# Reading a minibinder interface through its mutations

Target, a bacterial YCII-related domain-containing protein: MAKTLFAVLNTRGPNWDDSKPMEEQVDWRAHADFMNGLAAEGFVLLGGPFKGTRDVLLVVRAEDRQEVEARLSPDCWVVKGLLRNLRIEPWELRLGSLDP

Starting design, a 64-residue minibinder: NREIEELDEKIARLERLRRQVMKALRKDPDDPSVRRMAFRNLRYAARRIGQAKAEKAAVERALQ

Computed backbone of the complex, before any changes:
């Protein structure tokens, strides 16, 4: 099946420690390494927080929603409830470019 | 053959998923959330690897 784009919206989960910044949350380095690995593979194409909010947008490339769920689920922050998935939607790029 | 290369890449990505899952299990083997994630992903990966290998074999046969 052909790969397509998905928009992924995540938010802070119930076990996020609101008294600490992102880099002081449990397993920050492991989470960062995991996400950087997915970016290096070309799975995560764009990622970042909505400034001033608890929400993060990812744009990913995958065959279907099930692949997106499977590839993101081993993230220790997801497993430990520091992040929670709100939406995964097929996403159509109409303006701009993600590749050369 | 590009189609075979893409299937090989898919298999490689699924094998990396399995290794990531096993790494998480080794780190926290008694954590119920880790176990649930692992069960789901190992089953998913096994199914999708089997599907990809079958597709690859079919493409290889078509090239003969």
């Amino acid at each position: 099946m052909a790969k397509t784009l998905f928009a992924v919206l995540n938010t802070r989960g119930p076990n996020w420690d609101d008294s600490k910044p992102m880099e002081e949350q449990v397993d920050w380095r492991a989470h960062a390494d995991f996400m950087n690995g997915l970016a290096a593979e070309g799975f995560v194409l764009l990622g970042g927080p909505f400034k001033g909010t608890r929400d993060v947008l990812l744009v990913v490339r995958a065959e279907d929603r099930q692949e997106v769920e499977a590839r993101l689920s081993p993230d220790c922050w997801v497993v430990k409830g520091l992040l929670r998935n709100l939406r995964i939607e097929p996403w159509e790029l109409r303006l701009g470019s993600l590749d050369p | 053959n590009r189609e075979i290369e893409e299937l090989d890449e898919k298999i490689a990505r699924l094998e990396r998923l399995r290794r990531q899952v096993m790494k998480a299990l080794r780190k926290d083997p008694d954590d119920p959330s880790v176990r649930r994630m692992a069960f789901r992903n190992l089953r998913y990966a096994a199914r999708r690897i089997g599907q990809a290998k079958a597709e690859k074999a079919a493409v290889e046969r078509a090239l003969q």

The site on the target combines a largely nonpolar patch (F34, A70, P74, V79) with charged residues such as D27, E41, E63, D64, E67 and R71. The binder faces it with two helices. All structures and binding effects here are computed predictions, not measurements.

Mutations name binder residues. Each mutant is made from, and compared with, the working design, meaning the best so far.

## 1. M37T

Q: What does M37T do in helix 2?

A: It is predicted to impair binding severely. M37 lies against target S73, P74 and V79, and with threonine the model finds no reliable complex. A short, branched side chain probably cannot cover that patch.

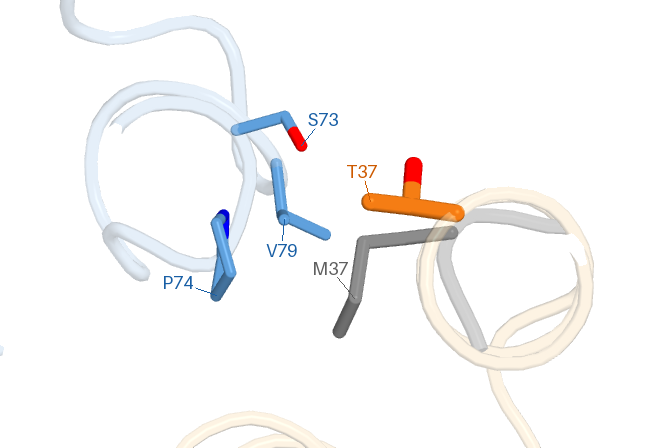
Binder M37T near target S73, P74 and V79, with the old side chain gray, the new one orange and target residues blue. Dashes in these pictures mark polar contacts in a single prediction; the description keeps to bonds found in a majority of the models.

## 2. Y44Q

Q: How does Y44Q, further along helix 2, fare?

A: This mutant is less likely to bind, by the model. Tyrosine rests on target Q66 and A70, whereas glutamine only hydrogen-bonds to Q66. That bond seems a poor trade for the ring's broad surface.

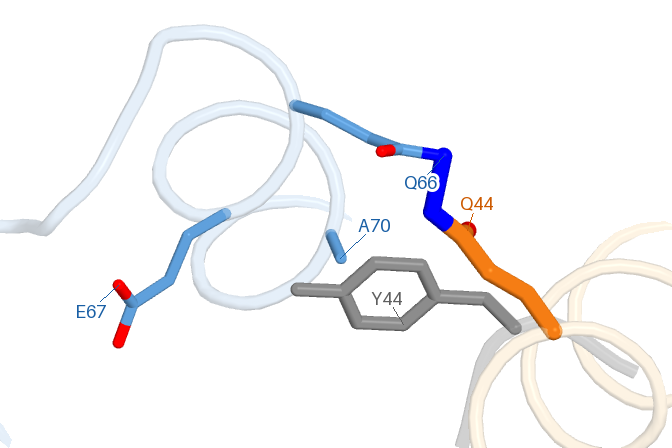
Y44Q beside target Q66, E67 and A70.

## 3. D28W/V34I/M37H

Q: What happens when D28W/V34I/M37H changes the loop and helix 2?

A: Predicted binding is badly impaired, and no dependable pose emerges. Binder D28 only grazed target K80, while binder V34 and M37 both met target V79. Losing methionine is a plausible cause, given mutant 1, but the effects cannot be separated.

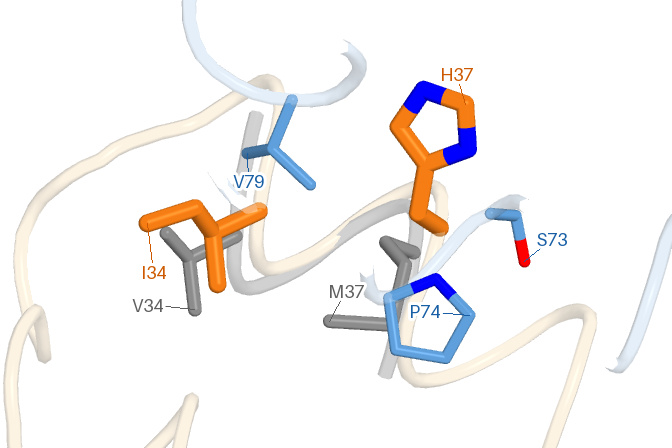
M37H and V34I with target S73, P74 and V79.

## 4. N41Y

Q: What is the effect of N41Y in helix 2?

A: The mutation is predicted to impair binding. Asparagine hydrogen-bonds to target S73. Tyrosine instead leans on target E69, A70 and S73, and binder L17 loses touch with target P74. This spot may suit a small polar group better than a bulky ring.

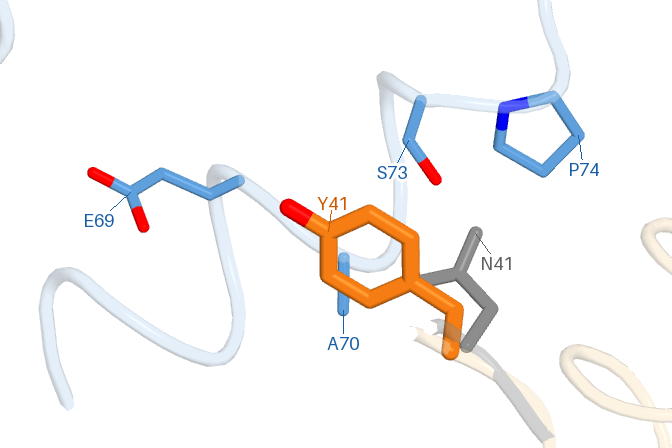
N41Y among target E69, A70, S73 and P74.

## 5. Y44A

Q: And if Y44A trims the tyrosine to a methyl group?

A: By the model, binding becomes less likely. Alanine keeps no stable contact where tyrosine covered target Q66 and A70, and binder R48 loses its salt bridge to target E63. Again, the ring appears useful.

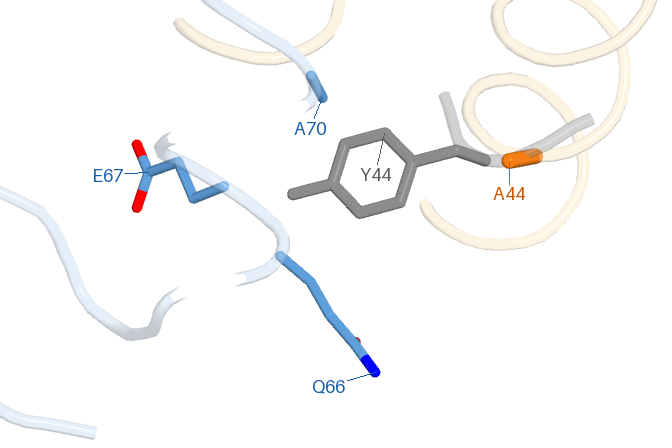
Y44A facing target Q66, E67 and A70.

## 6. L17M

Q: What does L17M change in helix 1?

A: It is predicted to impair binding. Leucine spans target A70 and P74, but methionine keeps only A70, and binder R16 loses its salt bridge to target E41. Both side chains are hydrophobic, so shape probably matters.

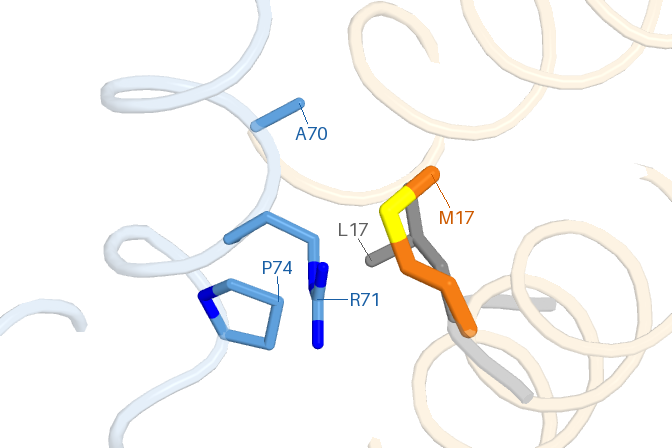
L17M near target A70, R71 and P74.

## 7. R16H/V21M/Y44S

Q: How does R16H/V21M/Y44S, spanning both helices, perform?

A: It is far less likely to bind, by the model, which cannot place it confidently. Previously, binder R16 paired with target E41, V21 brushed target P74, and Y44 covered target Q66 and A70. Removing the ring may contribute, though no single mutation can be blamed.

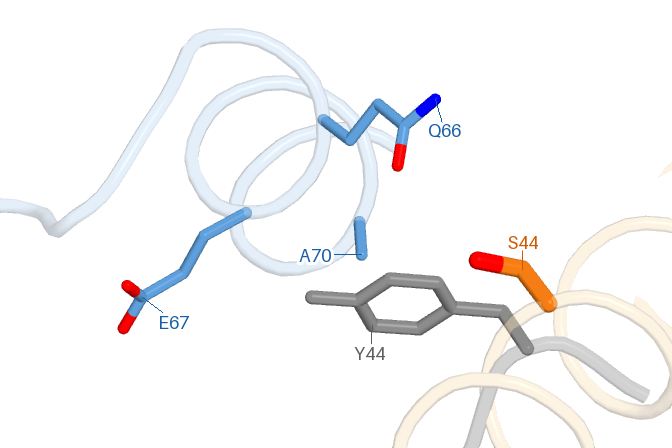
Y44S with target Q66, E67 and A70.

## 8. L17A/Y44A/R48F

Q: What comes of L17A/Y44A/R48F?

A: The combination is predicted to impair binding greatly, leaving no trustworthy pose. The alanines remove side chains that flanked target A70, and phenylalanine cannot reproduce R48's salt bridges to target E63 and D64. The losses plausibly add up.

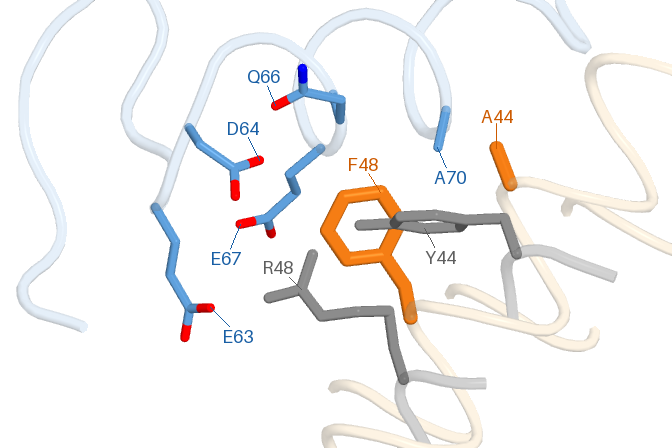
R48F and Y44A opposite target E63, D64, Q66, E67 and A70.

## 9. L17I/K27R/V34L

Q: Where do the conservative swaps L17I/K27R/V34L lead?

A: This mutant is less likely to bind, by the model. Binder R27 keeps the salt bridge to target D27, and binder L34 still meets target V79. I17 retains target A70 but exchanges P74 for R71, a shift that may be costly.

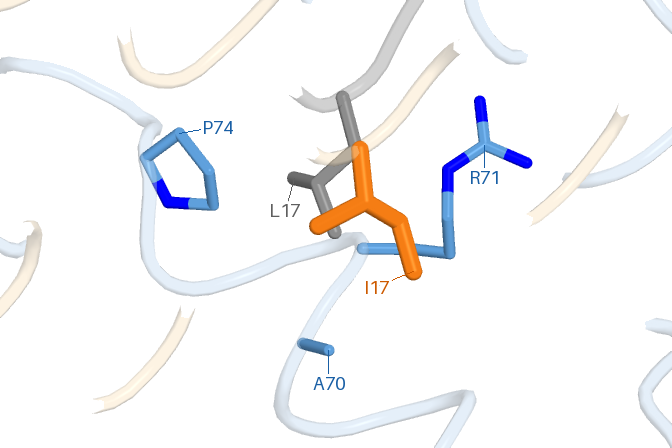
L17I against target A70, R71 and P74.

## 10. K27R

Q: What does K27R, in helix 1, do alone?

A: It is predicted to improve binding and enters the working design. Arginine, like lysine, pairs with target D27. New salt bridges join binder D28 to target K80 and binder R13 to target E63, though the latter also appears in losing mutants. The result suggests that L17I, V34L or both held mutant 9 back.

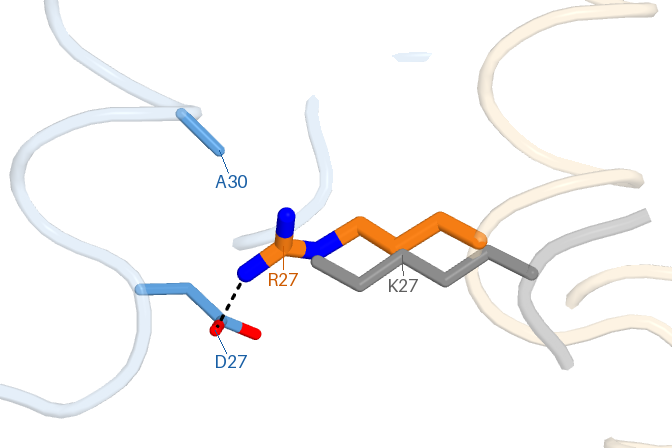
K27R beside target D27 and A30.

## 11. L17P

Q: How does the binder respond to L17P?

A: Predicted binding is heavily impaired. In the working design, leucine touches target A70, R71 and P74, while proline retains only R71. Proline also lacks a backbone NH and may distort helix 1.

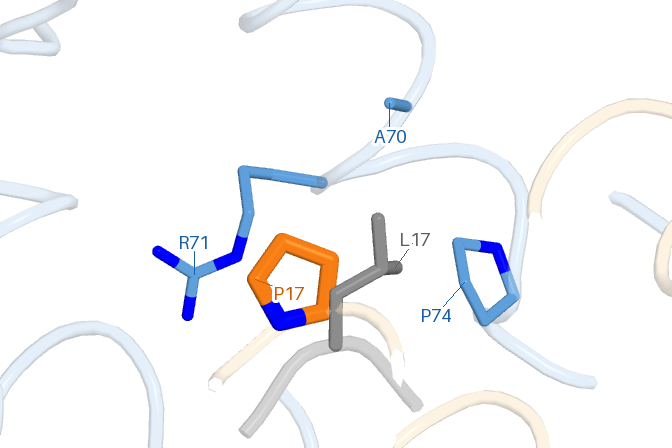
L17P near target A70, R71 and P74.

## 12. R16S/Y44F/E55R

Q: What is the outcome of R16S/Y44F/E55R?

A: The mutant is more likely to bind, by the model, and all three mutations carry forward. Binder S16 hydrogen-bonds to target E41 in place of a salt bridge, and removes a positive charge near target R71. F44 preserves the ring's contact with target Q66 and A70, and position 55 stays off the interface. Less repulsion may help, but credit cannot be assigned.

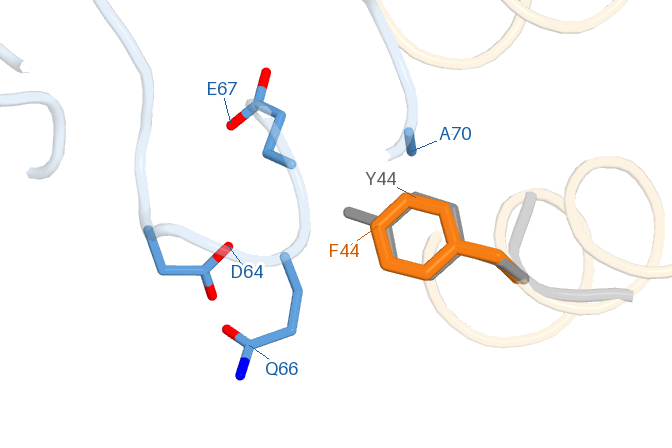
Y44F with target D64, Q66, E67 and A70.

## 13. S33A

Q: What about S33A in helix 2?

A: Predicted binding is essentially unchanged, so the working design stays. Serine and alanine alike only skim target V79, which suggests a peripheral position.

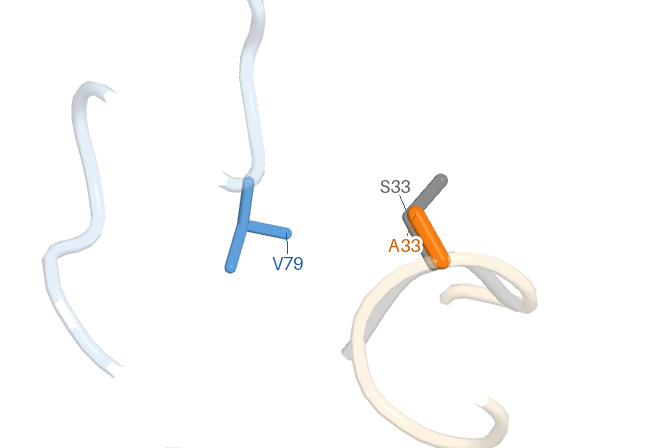
S33A next to target V79.

## 14. E15Q/Q20D/S33A

Q: How does the combination E15Q/Q20D/S33A fare?

A: It is predicted to improve binding and becomes the working design. Position 15 makes no lasting contact, A33 still skims target V79, and D20 touches target F34 and P74 as glutamine did. Binder R13 no longer sits close to the like-charged target R71. S33A was neutral alone, pointing toward the helix 1 mutations, but the contacts do not clearly explain the gain.

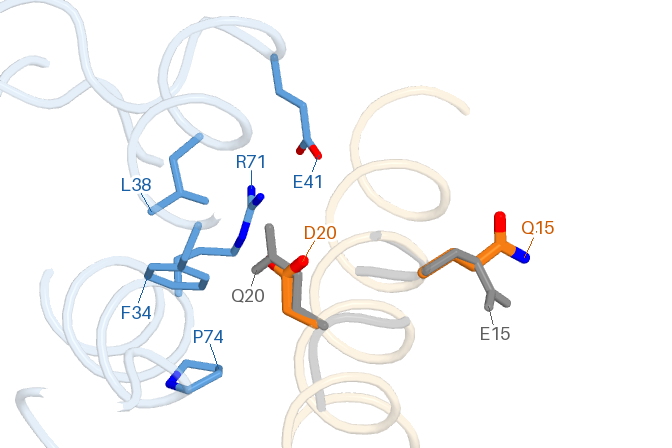
Q20D and E15Q with target F34, L38, E41, R71 and P74.

## 15. K10L/L17E/R27N

Q: What follows from K10L/L17E/R27N, all in helix 1?

A: Binding is much less likely, by the model, and no convincing pose remains. Leucine cannot form K10's salt bridge to target E63, and glutamate brings charge to where L17 met target A70, R71 and P74. Asparagine shortens position 27, whose arginine now rests on target A30. Any of these could contribute.

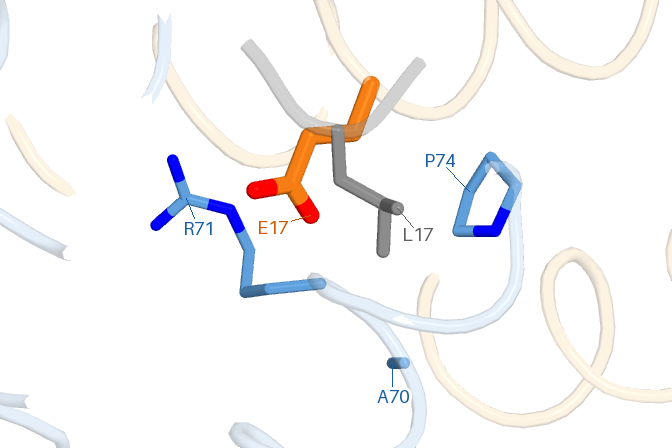
L17E near target A70, R71 and P74.

## 16. N41D

Q: What happens when N41D makes this position acidic?

A: The model sees little difference in binding, and the working design keeps asparagine. Aspartate preserves both the contact with target A70 and the hydrogen bond to target S73, probably because its shape is so similar. A new salt bridge from binder D20 to target R71 brings no net gain.

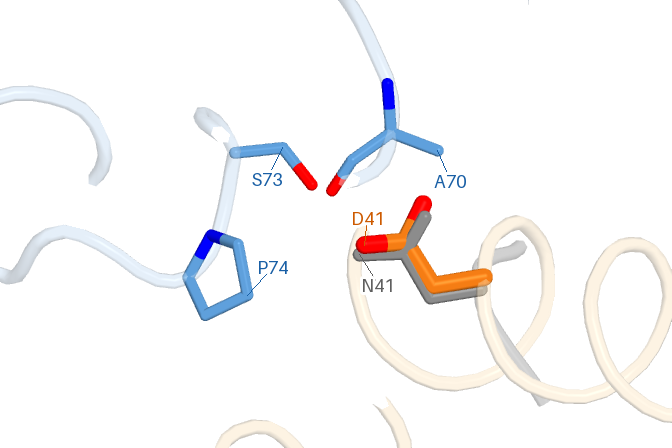
N41D with target A70, S73 and P74.

## 17. S16D/L17M/R27Y

Q: How does S16D/L17M/R27Y compare?

A: It is predicted to impair binding sharply. Binder D16 puts a negative charge near target E41, where serine made only light contact. M17 loses target P74, as in mutant 6, and Y27 leaves target A30 to hydrogen-bond with target D27. Repulsion and poorer packing may both be involved.

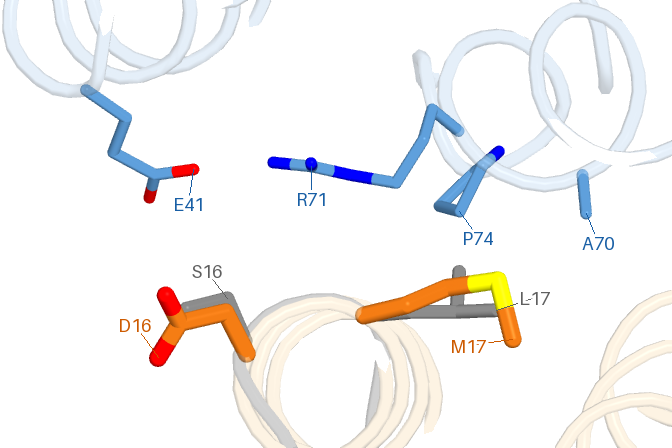
L17M and S16D facing target E41, A70, R71 and P74.

## 18. N41S

Q: What does shortening the side chain with N41S do?

A: This mutant is about as likely to bind, by the model, and is not adopted. Serine gives up target A70 but still hydrogen-bonds to target S73. That bond is shared by asparagine, aspartate and serine and missing with tyrosine, so it may be what counts.

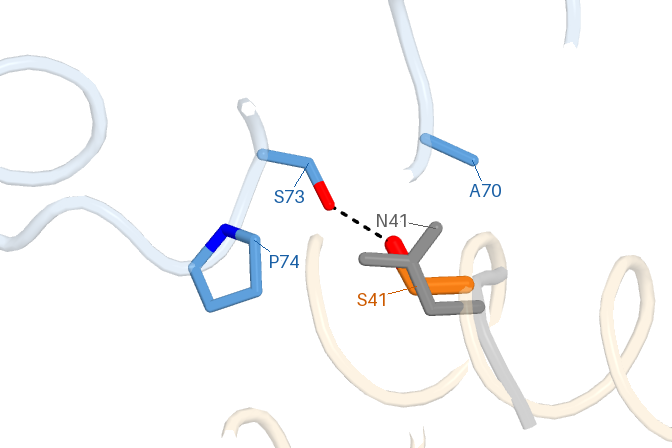
N41S beside target A70, S73 and P74.

## 19. R27I

Q: What is the effect of R27I?

A: It is predicted to impair binding substantially. Arginine reaches target A30, while isoleucine holds no steady contact. Arginine's length and positive charge may both suit a spot near target D27, though the lost contact hardly explains so large a drop.

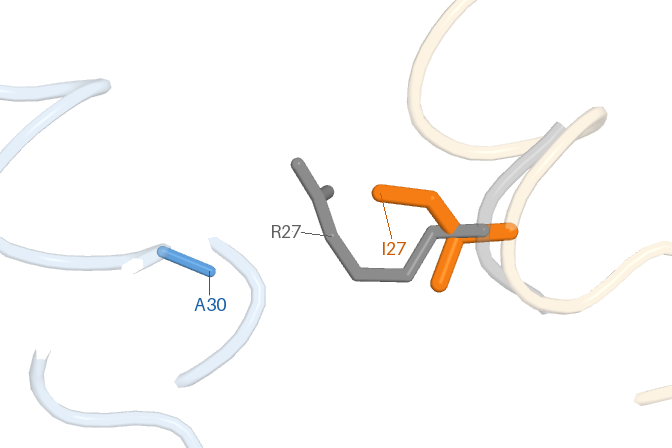
R27I near target A30.

## What this target wants

The best design comes from mutant 14: NREIEELDEKIARLQSLRRDVMKALRRDPDDPAVRRMAFRNLRFAARRIGQAKARKAAVERALQ

It carries E15Q/R16S/Q20D/K27R/S33A/Y44F/E55R. By the model, it is far more likely to bind than the starting design, and its interface is confidently predicted.

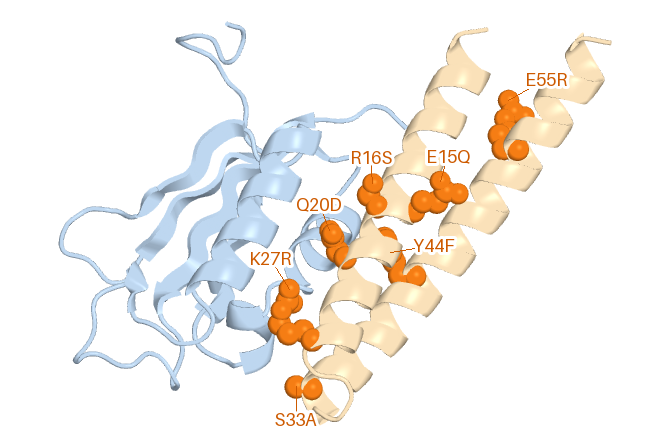
The final complex, with the target pale blue, the binder pale orange and side chains that differ from the start as orange spheres.

The predictions favor a hydrophobic center: binder L17 across target A70, R71 and P74, M37 over target S73, P74 and V79, and an aromatic ring at 44 on target Q66 and A70. Binder position 41 suits a small polar residue that can hydrogen-bond to target S73.

At the edges, arginine is favored at binder position 27, near target D27 and A30. Binder K10, R13 and R48 supply positive charge to the target's acidic E63, D64 and E67, although none was tested alone. Binder S16 and D20 belong to successful combinations, with their individual value unresolved.

The predictions argue against replacing L17, even with another hydrophobic residue, shortening M37, removing the ring at 44, adding bulk at 41 or putting isoleucine at 27. More tentatively, they discourage placing an acidic side chain next to target E41.